# Editing a nanobody against a GIY-YIG domain protein

The target was a GIY-YIG domain-containing protein from the Patescibacteria group.

Target sequence: MYFVYFLQSLKNNKVYIGSTEKLPEIRLKEHNEGTNKFTRNNRPLKLVYFEKYFCKQDSTAREKFYKSGFGKMIKKIIIQTINNNAQFQPKADRPMAEVRVLH

Starting nanobody (VHH): QVQLVESGGGSVQAGGSLRLSCAASGVTSSIYLMGWFRQAPGKQREFVAAINTSSGRTYYADSVKGRFTITRDNAKNTMYLQMDSLKPEDTAVYYCNAQLLRRGRPDTSYWGQGTQVTVSS

This is the structural model for those sequences.
């Protein structure tokens, strides 16, 4: 299984997007240990969203999508939906195995 | 399933000190992070400090670093915020927060009801 995940900084609300073969909660712990240079100064982080994919190519493409101009807008909508305590399952341009939203 | 209860707020003159407490109860074993946020009137809620419940690592907003100290009593599931050298800018409602790690799910976030801190010039 492959994951695309969002971590949000409790300090400054910045959102980090990553992909992984690990469980997203394991990656959260590693980021909070300070091992990732892109999130080190934004700690502590929380896991706010993730998507499951069956293949690495799809998860990698989805991560790249969320980092694109249009994808950043979709990410903002997802975060706003989470902040309003609503469940959200965005349509992807590729099959997703599972989408989870923090309620 | 987690309740957070803040206490220790009050009024103090600039340069003074206060100690906030946050007691966690309920199903607390999955809490991996506890912290404090604050909200002044007309402003957005902002991060103050946090502590990792297993490693003890602490995190501070730049505006409070060196003046505030977060600690935790593991035996009582209680977190403290020692606030020294208080400034009028620290005036806000202070909220306790807990982040719970859930297996195969995004984190669950719990909040207290808030405690008022007022710092007069």
């Amino acid at each position: 299984m492959y994951f695309v995940y969002f971590l949000q900084s409790l300090k400054n609300n910045k959102v980090y997007i990553g992909s992984t073969e690990k469980l997203p909660e394991i990656r959260l712990k590693e980021h909070n240990e300070g091992t990732n240079k892109f999130t080190r100064n934004n700690r502590p982080l929380k896991l706010v969203y993730f998507e499951k994919y069956f293949c690495k190519q799809d998860s990698t493409a989805r991560e790249k999508f969320y980092k694109s101009g249009f994808g950043k807008m979709i990410k903002k909508i997802i975060i706003q939906t989470i902040n309003n305590n609503a469940q959200f399952q965005p349509k992807a341009d590729r099959p997703m195995a599972e989408v989870r939203v923090l309620h | 399933q987690v309740q957070l209860v803040e206490s220790g707020g009050g009024s103090v003159q600039a340069g003074g000190s206060l100690r906030l407490s946050c007691a966690a109860s309920g199903v607390t074993s999955s809490i991996y992070l506890m912290g404090w946020f604050r909200q002044a009137p007309g402003k957005q809620r902002e991060f103050v400090a946090a502590i990792n419940t297993s490693s003890g690592r602490t995190y501070y907003a730049d505006s409070v670093k060196g003046r505030f100290t977060i600690t935790r009593d593991n035996a009582k599931n209680t977190m403290y915020l020692q606030m020294d050298s208080l400034k009028p800018e620290d005036t806000a409602v202070y909220y306790c927060n807990a982040q719970l790690l859930r297996r195969g799910r995004p984190d669950t976030s719990y909040w207290g009801q808030g405690t008022q801190v007022t710092v007069s010039s």

Residues are numbered sequentially along each chain, without an antibody numbering scheme. All structures and binding changes were computed, and none was measured.

The starting site spanned a target helix (E25, L28, N32), a strand (K46, L47) and loops (L10, K11, R43, P44). The binder's framework residues F37 and F47 covered target L10, while L33 in CDR1 and Y59 in CDR2 met target P44. Binder Y32 rested on target L28, and CDR3 reached both helix and strand. Each trial edited the best design so far, called the parent.

## 1. G104L

Relative to the starting design, G104L made the predicted interaction much stronger. The CDR3 glycine had only grazed the target. Leucine packed against target F3 and L23, and its backbone hydrogen-bonded to target E25. The pose shifted, bringing binder R103 onto target E25 and parting binder Q99 from target K46. Covering a hydrophobic patch probably explained much of the gain. The edit was carried forward.

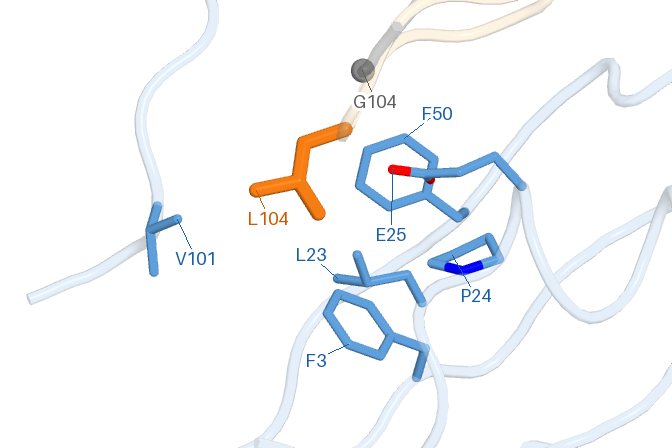
G104L near target F3, L23 and E25, with the old residue gray, the new side chain orange and target residues blue. The close-ups each come from a single predicted structure, whose polar contacts are dashed; the text goes by what most predictions agree on, which may be fewer bonds.

## 2. D107T

The computed verdict on D107T was improved binding. Both versions of this CDR3 residue lay against target K46 and L47 and made a backbone-to-backbone hydrogen bond with L47. In a shifted pose, threonine added a further bond to that backbone, one the aspartate had made in the starting design but lacked in the parent. Threonine favors extended conformations, which may have suited pairing with the target strand. The edit was kept.

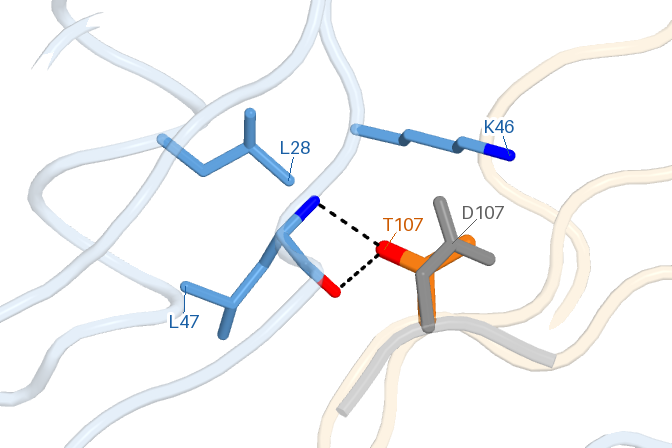
D107T beside target L28, K46 and L47.

## 3. P106I

The modelled interaction suffered badly with P106I. Proline in CDR3 had touched target V48, F50 and M96, whereas isoleucine met M96 and E98. The pose moved, and binder L104 lost its packing with target F3 and its hydrogen bond to target E25. Proline's ring restricts the backbone and may have held the neighboring residues in place.

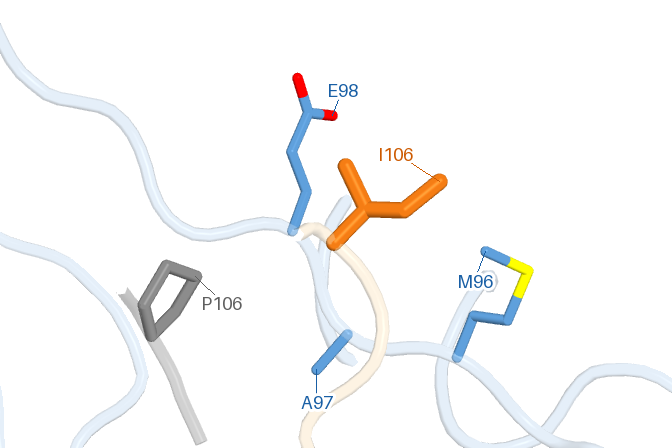
P106I near target M96 and E98, with the old binder laid onto the new pose.

## 4. R57E

In the R57E variant, predicted recognition of the target was poorer. The CDR2 arginine had sat near the like charge of target R43 but also formed a salt bridge with target E33. Glutamate bridged to R43 instead. As the pose shifted, binder Y59 lost its hydrogen bond to the target N32 backbone, and binder L101 and T107 left target E25 and K46, respectively. The new charge pair apparently did not repay these losses.

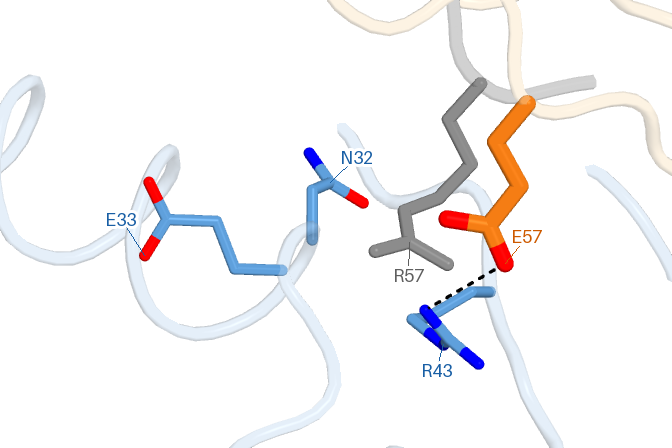
R57E with target N32, E33 and R43.

## 5. L101Q

With L101Q introduced, predicted affinity rose. The CDR3 leucine had contacted target E25, L28, K29 and L47. Glutamine kept only E25 and L28, and binder P106 lost target V48, so the contacts alone did not explain the gain. A polar amide may have suited this partly charged helix face better. This variant became the parent.

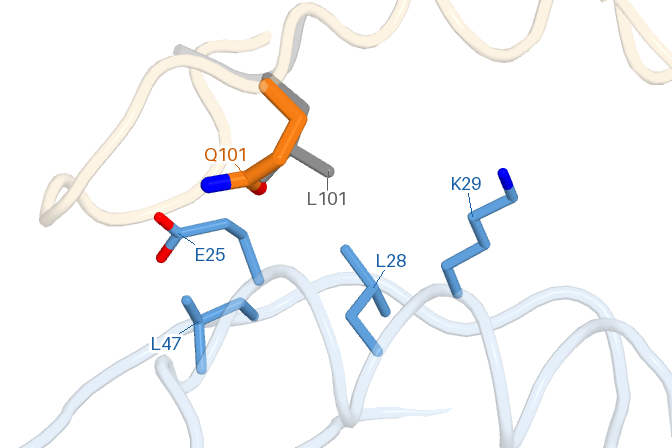
L101Q among target E25, L28, K29 and L47.

## 6. P106K

Relative to the parent, P106K made the predicted interaction much weaker. Proline had rested on target F50 and E98, but lysine found no stable partner. In the altered pose, binder Y32 lost its hydrogen bond to the target L45 backbone, while binder Q101 and R103 left target L28 and L23, respectively. As with isoleucine, the losses spread beyond the edit, suggesting that proline shaped the loop.

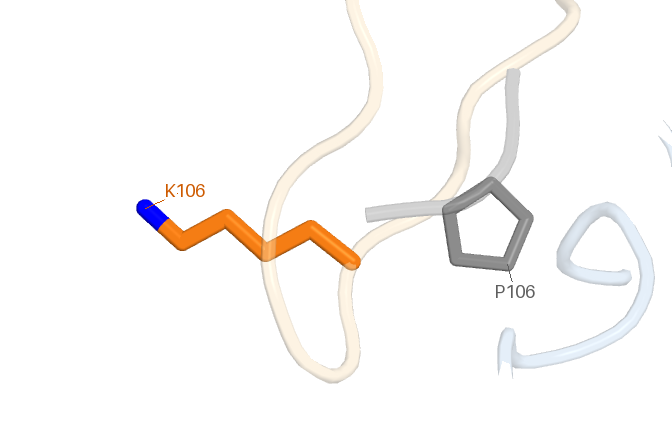
P106K, with the old binder laid onto the new pose and no target residue close enough to draw.

## 7. Q101F

The computed verdict on Q101F was sharply worsened binding. Phenylalanine kept glutamine's contact with target L28 but not with E25. Binder R103 lost target L23, and binder P106 traded target F50 for V48. A rigid, nonpolar ring probably fitted poorly beside the charged helix residues and disturbed the rest of CDR3.

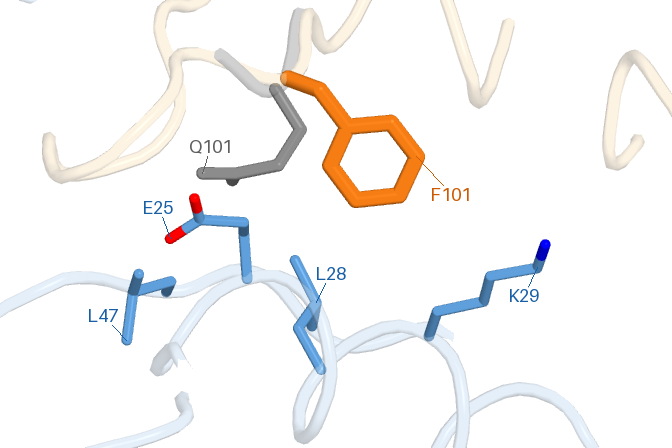
Q101F near target E25, L28, K29 and L47.

## 8. L33V

The modelled interaction was essentially unaffected by L33V. Valine in CDR1 still packed against target P44, as leucine had, although binder F47 lost its own contact with that proline. A shorter aliphatic side chain seemed sufficient but offered no advantage, so leucine stayed.

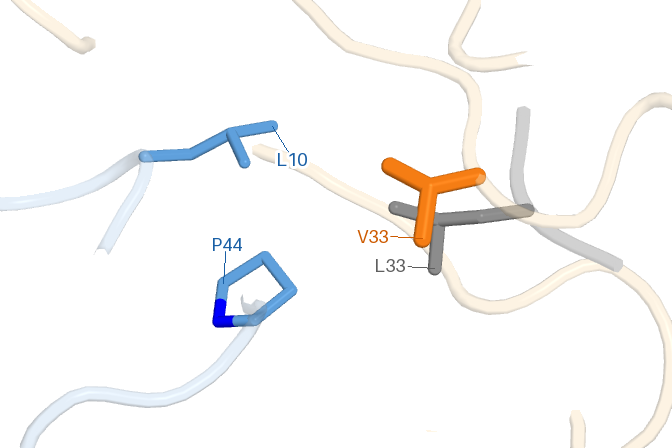
L33V beside target L10 and P44.

## 9. R105K

In the R105K variant, predicted recognition was intact. Lysine, like the CDR3 arginine it replaced, held a positive charge near target R100. Any repulsion presumably persisted, and the parent was retained.

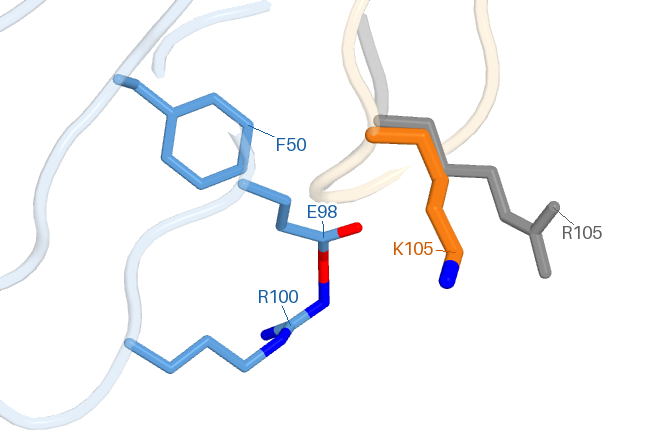
R105K with target F50, E98 and R100.

## 10. L33G

With L33G introduced, predicted affinity fell steeply. Leucine had packed against target P44, but the glycine variant could not be placed reliably, leaving its contacts unknown. Since valine was tolerated, this position probably needed some hydrophobic bulk, or a backbone less flexible than glycine's.

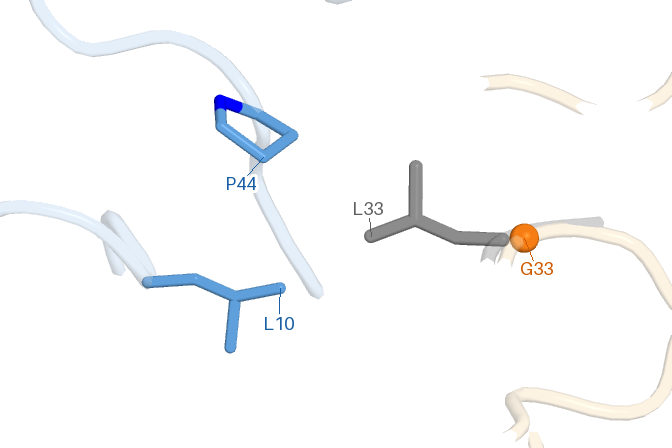
L33G near target L10 and P44, with the variant laid onto the earlier design's pose.

## 11. R105V

Relative to the parent, R105V left the predicted interaction about as strong. Valine removed the like charge near target R100 but only brushed target L47 and F50, and binder P106 lost its F50 contact. With arginine, lysine and valine faring alike, this side chain appeared to matter little. The edit was not kept.

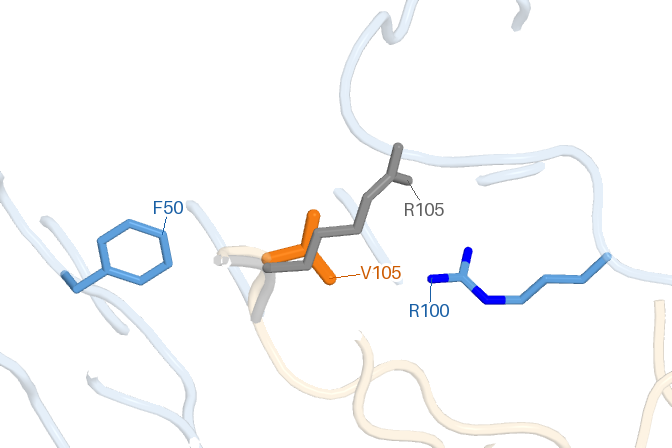
R105V near target F50 and R100.

## 12. T107F

The computed verdict on T107F was much worse binding. Threonine had nestled against target K46 and L47 and hydrogen-bonded to the L47 backbone, whereas the variant yielded no dependable pose. Phenylalanine lacks a hydroxyl and may have been too large to let the backbones approach.

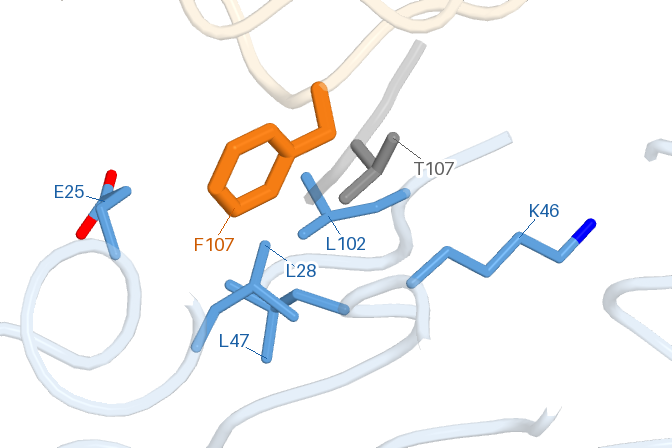
T107F among target L28, K46 and L47.

## 13. Q101Y

The modelled interaction suffered with Q101Y. Tyrosine touched target L28 and K29 but gave up glutamine's contact with E25. As with phenylalanine, binder R103 lost target L23 and binder P106 gained target V48. The hydroxyl may have made tyrosine the less costly ring in these polar surroundings, but neither matched glutamine.

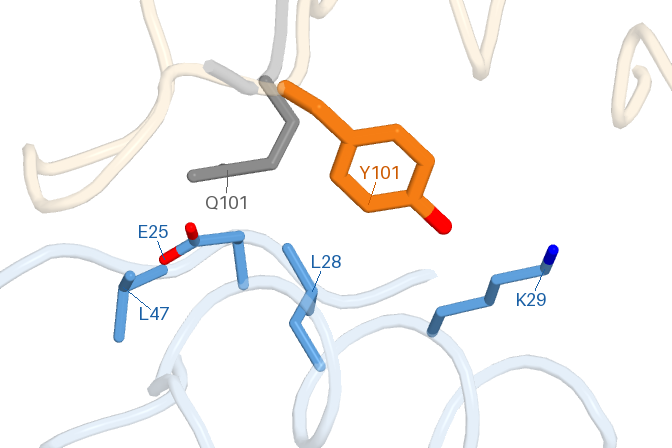
Q101Y with target E25, L28, K29 and L47.

## 14. T107K

In the T107K variant, predicted recognition was far poorer. Lysine lost threonine's packing and hydrogen bonds at the target strand and merely grazed the target's terminal H103. In the shifted pose, binder P106 and S109 made backbone hydrogen bonds with H103, and binder Q99 met target K46. However, binder Y32, Q101 and L104 lost their links to target L45, L28 and F3, respectively. Like phenylalanine, lysine was probably too large for this position.

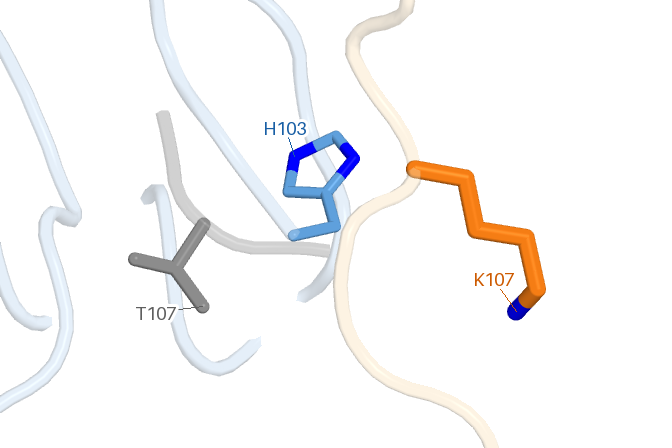
T107K near target H103, with the old binder laid onto the new pose.

## 15. S109T

With S109T introduced, predicted affinity held steady. The CDR3 serine had only skimmed target K46, R94, P95 and M96, and threonine skimmed K46 alone. Binder L104 replaced P106 against target F50. Position 109 seemed peripheral, and serine stayed.

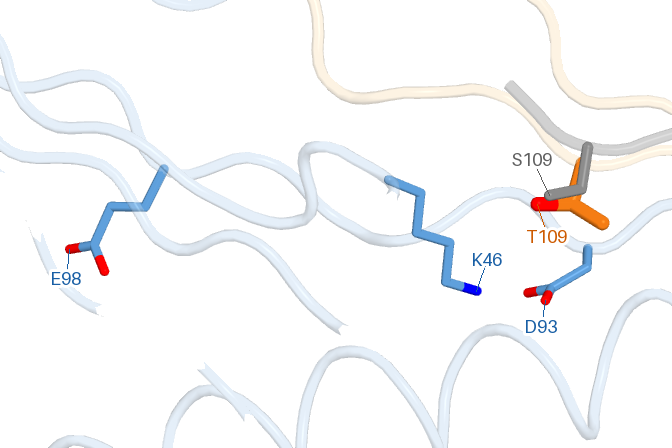
S109T with target K46, D93 and E98.

## 16. R103T

Relative to the parent, R103T made the predicted interaction neither clearly stronger nor weaker. The CDR3 arginine had leaned on target L23, while threonine made only glancing contact with L23 and E25. The pose shifted, and binder L104 again took over target F50 from P106. Arginine's packing therefore looked dispensable, though the edit was not adopted.

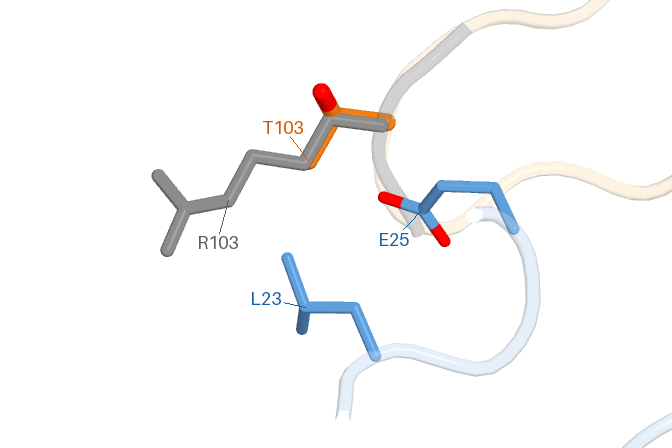
R103T beside target L23 and E25.

## The final design and what the target wants

The best design was G104L/D107T/L101Q, reached in trial 5. It had a confidently modelled interface and was predicted to bind far better than the start.

Final sequence: QVQLVESGGGSVQAGGSLRLSCAASGVTSSIYLMGWFRQAPGKQREFVAAINTSSGRTYYADSVKGRFTITRDNAKNTMYLQMDSLKPEDTAVYYCNAQLQRRLRPTTSYWGQGTQVTVSS

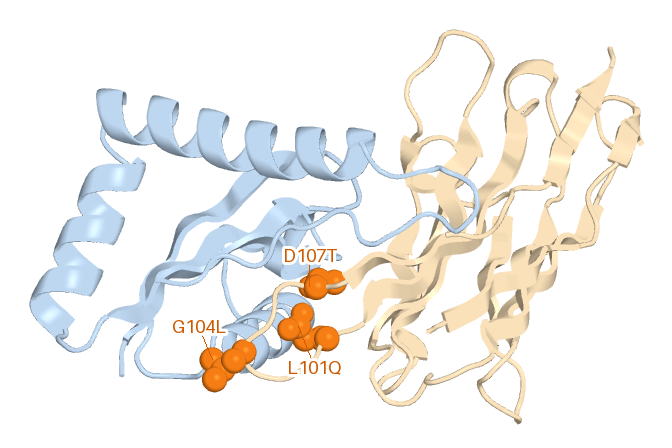
The final complex, with the target pale blue, the binder pale orange and the side chains changed by G104L/D107T/L101Q as orange spheres.

The predictions favored a binder CDR3 with glutamine at 101 against the target helix, hydrophobic leucine at 104 on target F3 and L23, proline at 106, and small, hydrogen-bonding threonine at 107 along target K46 and L47. Elsewhere, they favored an aliphatic side chain at binder 33 against target P44, and arginine over glutamate at binder 57. The binder's aromatic Y32, F37, F47 and Y59 also lined the interface but were never varied. Binder positions 103, 105 and 109 tolerated the edits tried.

The predictions argued against aromatic rings at binder 101, replacing proline at 106, long or bulky side chains at 107, and glycine at 33. Removing a like-charge pairing brought no predicted gain at either binder 57 or 105.